Substitutions in a minibinder against a GFA family protein

The target is a GFA family protein from a Verrucomicrobiota bacterium.

Target sequence: MWPWWPDGLKSHSRRVLLRRDPLSCYRTNCHCGNCRRAIGAQSVAWVIVDRVNFVIEKGEPRRFRTDTEAWRTFCPTCGTSITYESDRRADQVDLTTGSLDTPGDFAPQSDTYADEKVEWVGLVERLS

Starting binder: GRLPNELINRFADEAIQIPRAAGDPDADKMVEFEAHKAKLALATLEEVSLEDFREAIQREAEAVIESQGGDPEVARQIEEVADRIIRRFEELQ

Here is the predicted structure of the unmutated complex.
Amino acid sequence: MWPWWPDGLKSHSRRVLLRRDPLSCYRTNCHCGNCRRAIGAQSVAWVIVDRVNFVIEKGEPRRFRTDTEAWRTFCPTCGTSITYESDRRADQVDLTTGSLDTPGDFAPQSDTYADEKVEWVGLVERLS
Amino acid sequence: GRLPNELINRFADEAIQIPRAAGDPDADKMVEFEAHKAKLALATLEEVSLEDFREAIQREAEAVIESQGGDPEVARQIEEVADRIIRRFEELQ
């Protein structure tokens, strides 16, 4: 049994717990235009987990329906983007790496949609 | 050591093209996450047998097929890629 991983939002209206060690999560930088515009960033780091390993312990996030058949959740108190939850990946949840208490434990191992990358943004090295 | 991971990556690179061609906006994340799980599963083994490798690739293939609604043509294409990768592993043993 893996220990509870205490990575959640600090001092905001919600707390998110991961039940798995960071290396068991898939970690990626997304360069797609939808993510860039929704977050307002040049790229967005995501931690992808099986839904059973993701728990909201505190608060009630709000949801926004995307035109990509997904939901984005965010904190209505502070505006922090938290999840992307695609209908096509119902058993998984994408968590914004930047919203976690220890984002340094979840370094991206790849880039997704690199063909949509803003030209001055660098790529990460893909792990073997 | 590194052969199973290299072939899993090759499977993922080929398999990802099928949901991409179908216009699936989740193709990359889904296929890459399943590949990551496969590599982690085999990393727990001191030596990877052909049966271990076959099971890992077949599990990944099943996940991709399910993500596309079990479409028979997708299943045929994915299974063909899986078979080729598994045969390649066997040849390099």
């Amino acid at each position: 049994m893996w220990p509870w991983w205490p990575d959640g939002l600090k001092s905001h209206s919600r707390r998110v717990l991961l039940r798995r060690d960071p290396l068991s999560c898939y970690r990626t930088n997304c360069h797609c235009g939808n993510c860039r515009r929704a977050i307002g960033a040049q790229s967005v780091a995501w931690v992808i987990v099986d839904r059973v390993n993701f728990v909201i312990e505190k608060g009630e996030p709000r949801r926004f329906r995307t035109d990509t058949e997904a939901w984005r959740t965010f904190c209505p108190t502070c505006g922090t983007s938290i999840t992307y939850e695609s209908d096509r990946r119902a058993d998984q949840v994408d968590l914004t790496t930047g919203s976690l208490d220890t984002p340094g434990d979840f370094a991206p191992q790849s880039d997704t949609y690199a063909d949509e990358k803003v030209e001055w943004v660098g790529l990460v090295e893909r792990l073997s | 050591g590194r052969l199973p991971n290299e072939l899993i990556n090759r499977f993922a690179d080929e398999a990802i093209q099928i949901p991409r061609a179908a216009g699936d906006p989740d193709a990359d994340k889904m296929v890459e996450f399943e590949a990551h799980k496969a590599k982690l599963a085999l990393a727990t083994l001191e030596e990877v047998s052909l049966e271990d490798f076959r099971e890992a690739i077949q599990r990944e293939a099943e996940a991709v097929i399910e993500s596309q609604g079990g479409d028979p043509e997708v299943a045929r294409q994915i299974e063909e890629v899986a078979d080729r990768i598994i045969r390649r592993f066997e040849e390099l043993q």

Nothing here is measured: every structure and outcome is a computed prediction.

1. We begin with Asn5Gln/Asp26Phe. Asn5, in the binder's first helix, rests against target Ser128. Asp26, in the following loop, hydrogen-bonds to target Ser86, touches Arg88 and forms a salt bridge with Arg89. This mutant is expected to be a far weaker binder than the start, which remains the current lead. No reliable complex emerges, plausibly because phenylalanine offers that polar site neither charge nor hydrogen bonding.

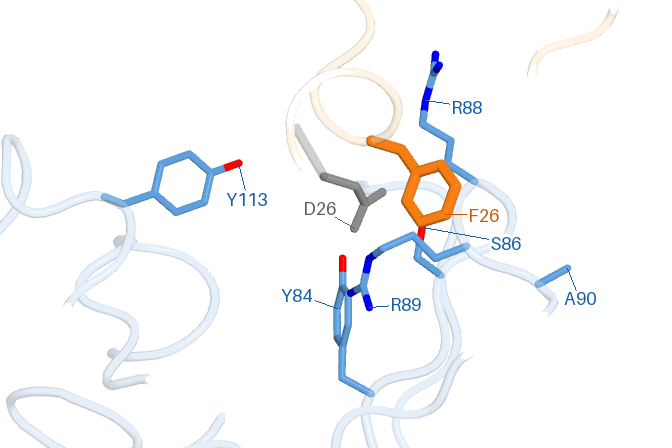
Asp26Phe overlaid on the starting pose, with the old side chain gray, the new one orange, and target residues including Ser86, Arg88 and Arg89 blue. Here and below, any dashes link polar atoms that lie close in one sampled model; only those that persist from model to model count as bonds in the text.

2. Asp26Asn/Leu40Phe changes the same aspartate along with Leu40, a second-helix residue touching target Ser24. Again we expect a much weaker binder, and its placement is uncertain. Asparagine keeps aspartate's shape without its charge, which suggests that the salt bridge matters, although the larger residue at 40 could also be responsible.

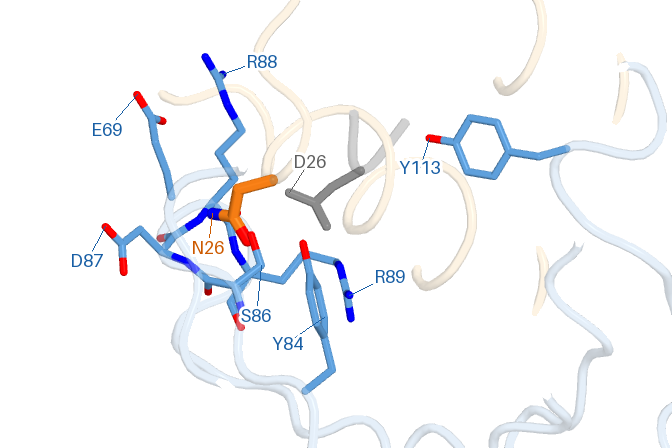
Asp26Asn overlaid on the starting pose, near target Ser86, Arg88 and Arg89.

3. Arg2His/Asp26Ile replaces Arg2, a first-helix residue with no steady target contact, and the aspartate paired with target Arg89. The prediction is a far weaker binder. It finds no convincing position, and since Arg2 contributes little directly, losing the acid is the likelier cause.

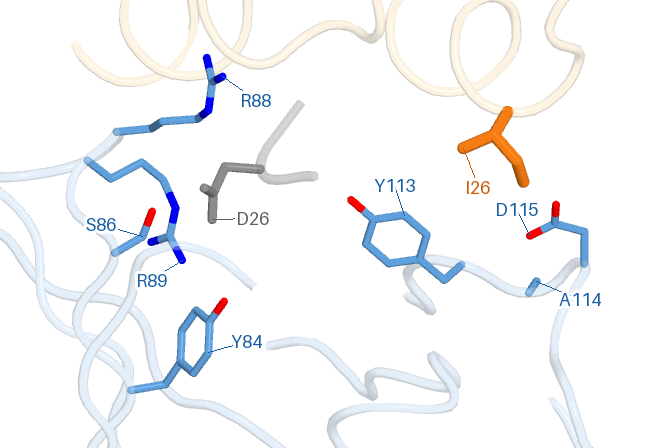
Asp26Ile overlaid on the starting pose, beside target Tyr84, Ser86 and Arg89.

4. Next comes Pro25Val/Phe33Leu. The loop's Pro25 makes a backbone hydrogen bond to target Tyr113, while Phe33, in the second helix, lies against target Tyr26, Ile48 and Gln92. This mutant is expected to be a much weaker binder. There is no trustworthy structure to inspect, but valine may loosen the loop, and leucine may cover less surface than the ring.

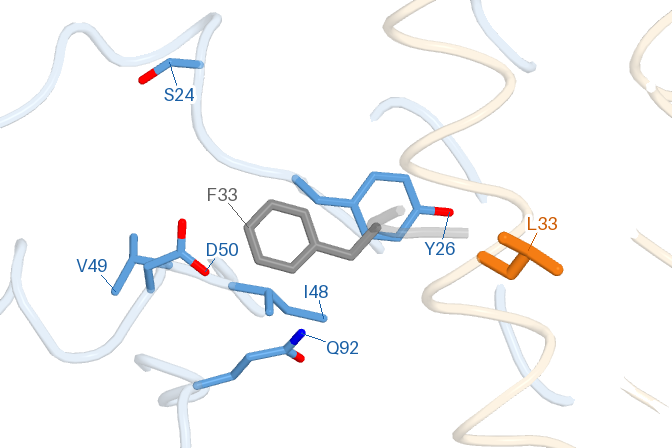
Phe33Leu overlaid on the starting pose, among target Tyr26, Ile48 and Gln92.

5. Asp24Glu/Glu32Asp lengthens one acid and shortens another. Asp24, in the loop, pairs with target Arg88; Glu32, in the second helix, touches target Tyr26 and pairs with Arg126. A far weaker binder is expected, with no dependable bound arrangement. Charge is unchanged, so altered reach or aspartate's poor fit in helices may be to blame.

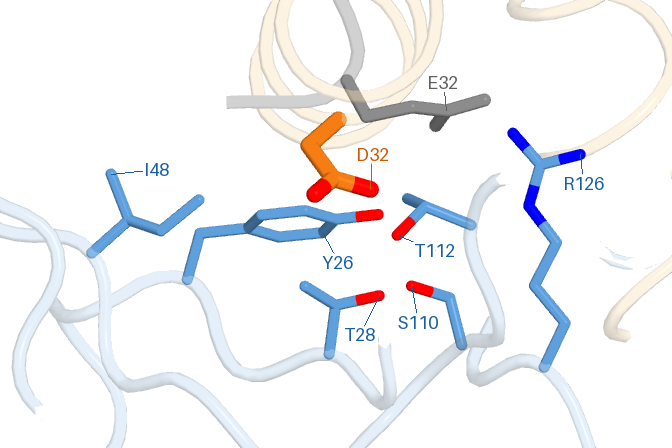
Glu32Asp overlaid on the starting pose, near target Tyr26 and Arg126.

6. Asp26Glu/Glu32Gly alters the acids paired with target Arg89 and Arg126, respectively. It is expected to be a far stronger binder and becomes the current lead, carrying both substitutions forward. Glu26 keeps the aspartate's partners and adds a hydrogen bond to target Tyr84, plus packing against Tyr84 and Ser86. Gly32 gives up the salt bridge and only grazes target Tyr26. Longer reach at 26, less crowding at 32, or both could explain the gain.

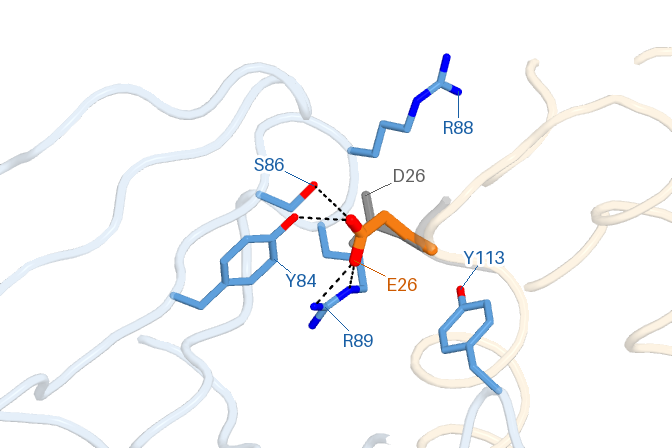
Asp26Glu with target Tyr84, Ser86, Arg88 and Arg89.

7. Glu26Asp/Leu40Val shortens the acid that reaches target Tyr84 and the leucine beside target Ser24. We expect a binder about as strong as the current lead, which stays. Asp26 loses target Tyr84 but keeps the salt bridge, and Val40 touches target Leu23 instead. This hints that Gly32 supplied much of the earlier gain, unless valine is offsetting a loss at 26.

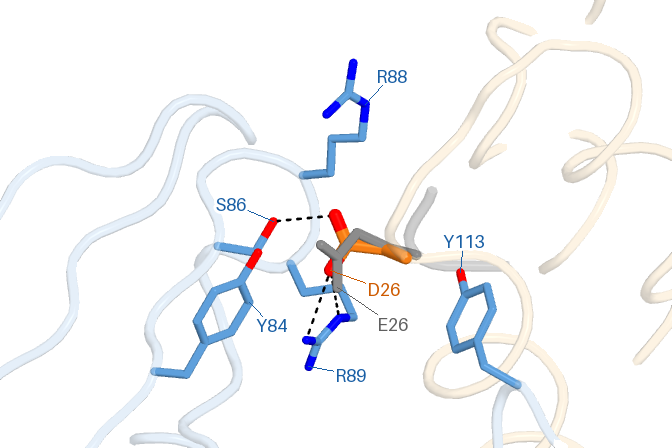
Glu26Asp with target Tyr84, Ser86 and Arg89.

8. Asn9Asp/His36Thr involves both contacting helices. Asn9, in the first, touches target Arg126. His36, in the second, lies against target Tyr26 and hydrogen-bonds to Gln109 and the backbone of Leu23 and Cys25. This mutant is expected to be a weaker binder. Asp9 scarcely reaches the arginine, Thr36 keeps only the bond to target Gln109, and binder Lys37 loses its salt bridge to target Asp50. Threonine may be too short to span the site.

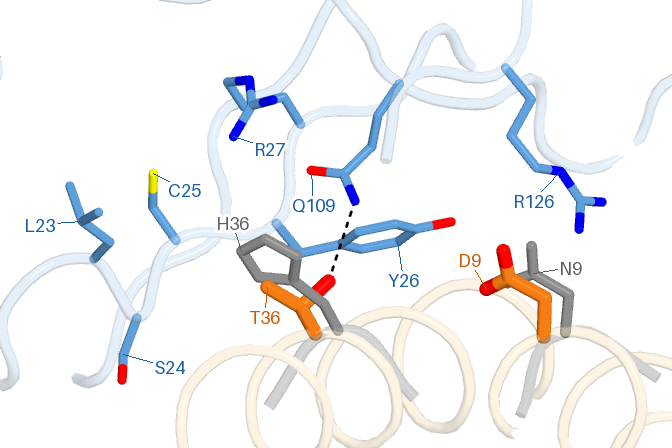
Asn9Asp/His36Thr with target Leu23, Cys25, Tyr26, Gln109 and Arg126.

9. Ala27Asn/His36Trp replaces that hydrogen-bonding histidine and Ala27, which starts the second helix and makes a backbone hydrogen bond to target Tyr113. A much weaker binder is predicted. The complex is too uncertain to read, but tryptophan may be too large to sit against the target's backbone.

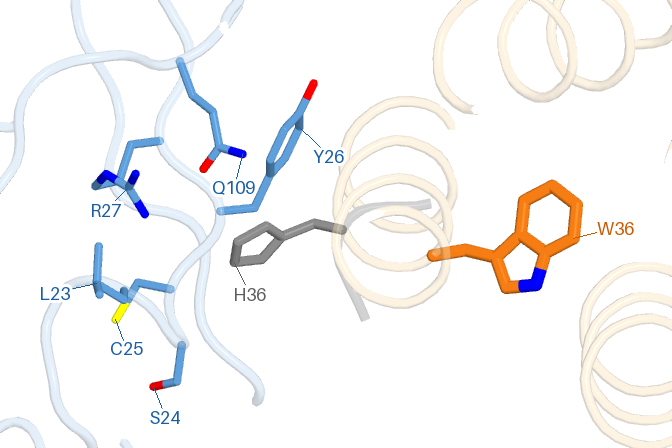
His36Trp overlaid on the earlier pose, near target Cys25, Tyr26 and Gln109.

10. Now consider Lys29His/Gly32Ile, both in the second helix. Lys29 touches target Cys30, Ile48 and the like-charged Arg89, and forms a salt bridge with Asp94; Gly32 just brushes target Tyr26. The mutant is expected to be a far weaker binder and cannot be placed reliably. Histidine, shorter and mostly neutral, probably forfeits the salt bridge, while isoleucine may crowd the tyrosine.

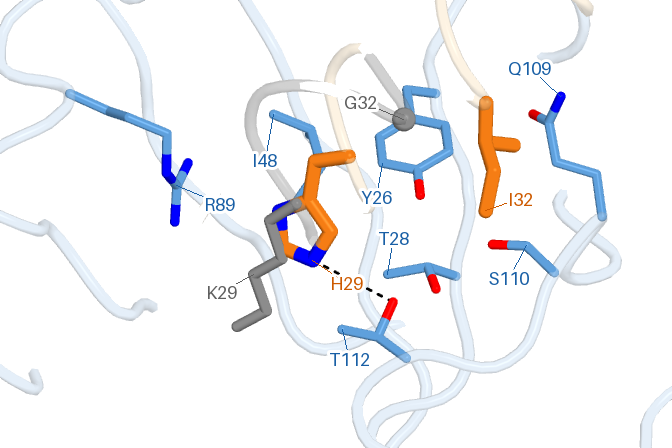
Lys29His/Gly32Ile with target Tyr26, Ile48 and Arg89.

11. Asp28Met/Met30Trp falls early in the same helix. Asp28 contacts target Thr112 and Tyr113, hydrogen-bonding to the latter's backbone, and Met30 leans on target Arg89. Here we expect a much weaker binder. Trp30 still meets the arginine, but Met28 only skims target Tyr113, and binder Ala27 also loses its bond to that residue. The missing hydrogen bonds are a likely cause.

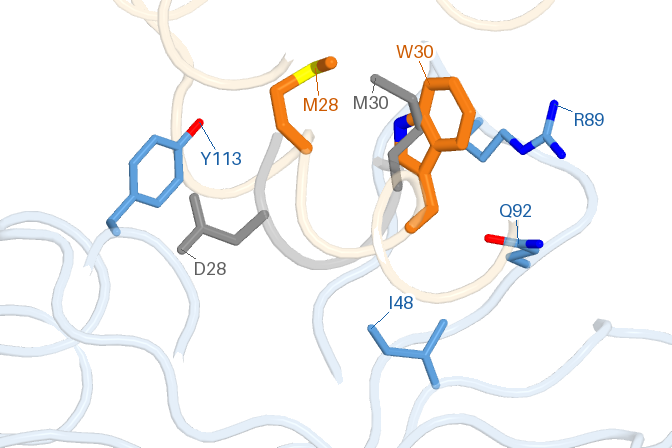
Asp28Met/Met30Trp near target Arg89 and Tyr113, with the earlier binder overlaid on the mutant's pose.

12. Glu26Pro/Asp28Phe replaces the acid engaging target Tyr84, Ser86 and Arg89, and the one bonded to the target's Tyr113 backbone. The expectation is a far weaker binder, for which no credible complex appears. Neither new side chain can reproduce those polar contacts, which probably explains it.

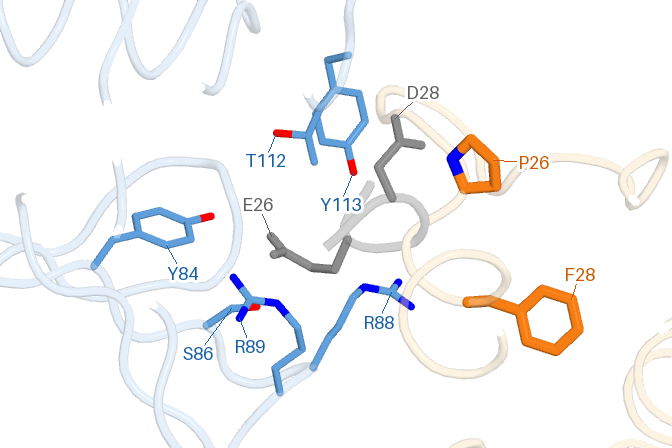
Glu26Pro/Asp28Phe overlaid on the earlier pose, near target Tyr84, Arg89 and Tyr113.

13. In Asp24Ser/Leu40Val, the outgoing aspartate by now only brushes target Arg88 and Tyr113, and the leucine touches target Ser24. This mutant is expected to be a weaker binder. The new serine makes equally faint contacts, and Val40 shifts to target Leu23. Binder His36 gains a bond to the target's Pro22 backbone, while binder Ala27 loses its bond to target Tyr113. Since Val40 is tolerated in mutant 7, suspicion falls on removing negative charge near the arginines.

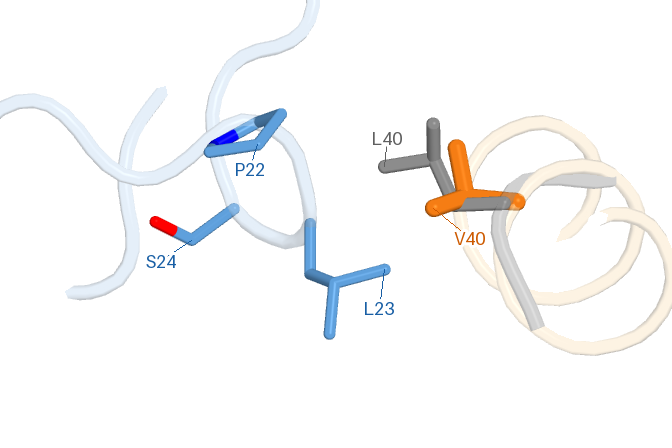
Leu40Val with target Pro22, Leu23 and Ser24.

14. Glu26His/Asp28Glu returns to the acids holding target Arg89 and the Tyr113 backbone. A weaker binder is predicted. Glu28 preserves the aspartate's contacts, whereas His26 bonds to target Tyr84 and, through backbone, Tyr113, but lets go of Ser86, Arg88 and Arg89. The lost salt bridge seems the likeliest cost.

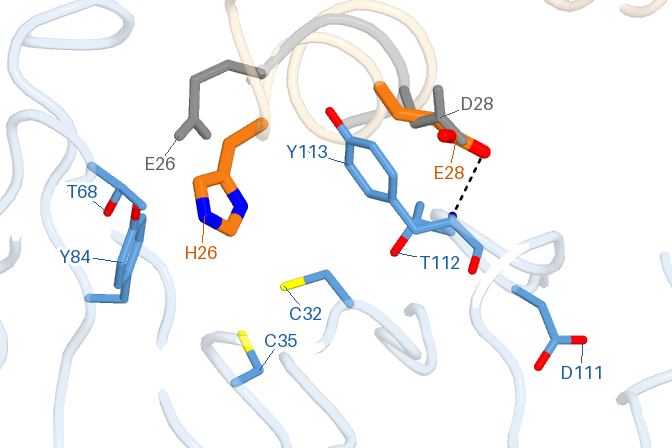
Glu26His/Asp28Glu with target Tyr84, Thr112 and Tyr113.

15. Pro25Tyr/Asp28Tyr changes two residues hydrogen-bonded to target Tyr113; in the current lead, the proline also touches target Arg88. We expect a weaker binder. Both new tyrosines lie against target Tyr113, and the backbone bond from binder position 25 survives, but the bonds from 27 and 28 and the arginine contact disappear. Aromatic packing apparently does not repay those losses.

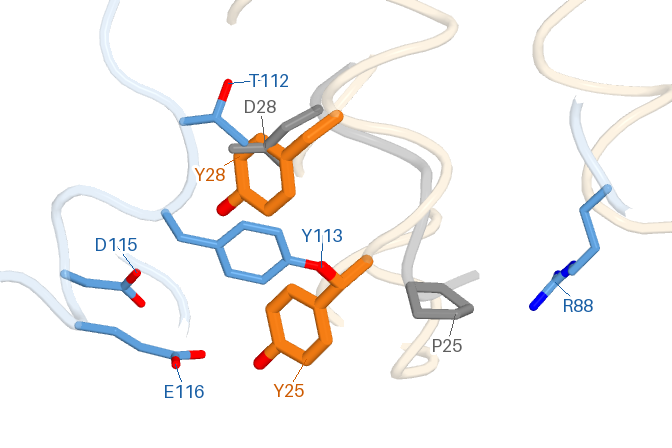
Pro25Tyr/Asp28Tyr with target Arg88, Thr112 and Tyr113.

16. Asp28Met/Leu40Phe replaces the aspartate at target Thr112 and Tyr113 and the leucine at target Ser24. It is expected to be a far weaker binder, with no well-defined position on the target. Each substitution has already appeared in a mutant predicted to be much weaker, so either could be responsible.

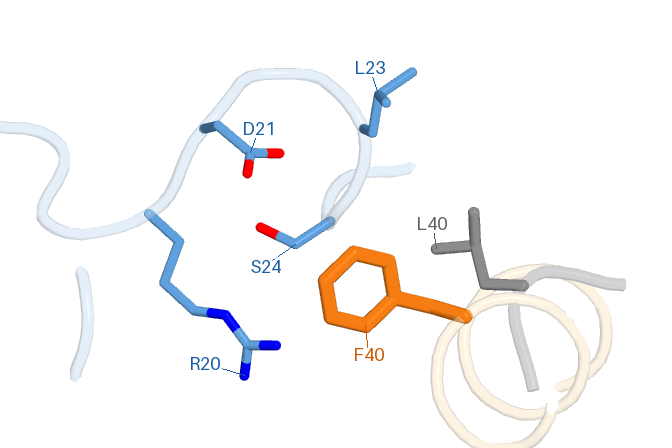
Leu40Phe with target Leu23 and Ser24.

17. Ala12Glu/His36Asn changes a first-helix alanine with no steady contact and the histidine bonded to target Leu23, Cys25 and Gln109. This mutant is expected to be a stronger binder and becomes the current lead. Glu12 forms a salt bridge with target Arg126. Asn36 drops target Leu23 but still bonds to Gln109 and the Cys25 backbone and touches Tyr26. Binder Asn9 and Lys39 gain bonds to the target's Leu127 backbone. A better hold on the target's tail may explain the gain, though neither substitution is tested alone.

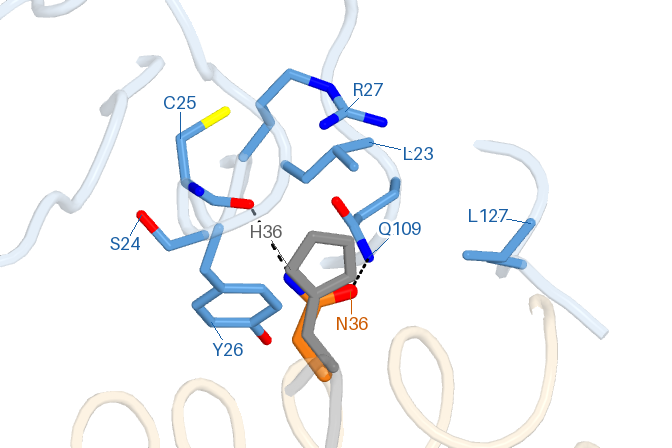
His36Asn with target Cys25, Tyr26 and Gln109.

The best design overall is therefore Ala12Glu/Asp26Glu/Glu32Gly/His36Asn, which has a confidently modelled interface and is expected to be a far stronger binder than the start.

Final binder: GRLPNELINRFEDEAIQIPRAAGDPEADKMVGFEANKAKLALATLEEVSLEDFREAIQREAEAVIESQGGDPEVARQIEEVADRIIRRFEELQ

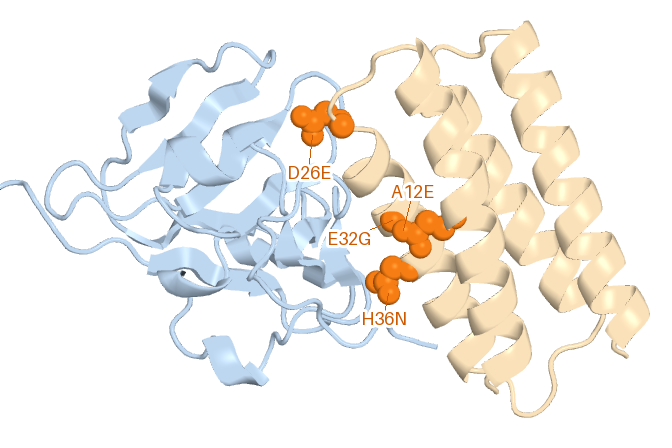
The final complex, with the target pale blue, the binder pale orange and the side chains that differ from the start as orange spheres.

What does this target want? Substitutions always come in pairs here, so each preference is an inference. Most consistently, the predictions favor an acid, glutamate or aspartate, at binder position 26, facing target Arg89. Around it they favor keeping Asp24 and Pro25 near target Arg88, and Asp28 bonded to the target's Tyr113 backbone.

Along the second helix, they favor Lys29 paired with target Asp94, glycine at 32, Phe33 against target Tyr26 and Ile48, and asparagine or histidine at 36 to link target Gln109 with the Cys25 backbone. Leucine, or perhaps valine, suits position 40. On the first helix, acids at 12 and 13 complement target Arg126.

The predictions argue against removing the charge at 26, putting hydrophobic or aromatic residues at 28, and adding bulk at 32, 36 or 40. They favor polar side chains that reach their partners over larger, greasier ones.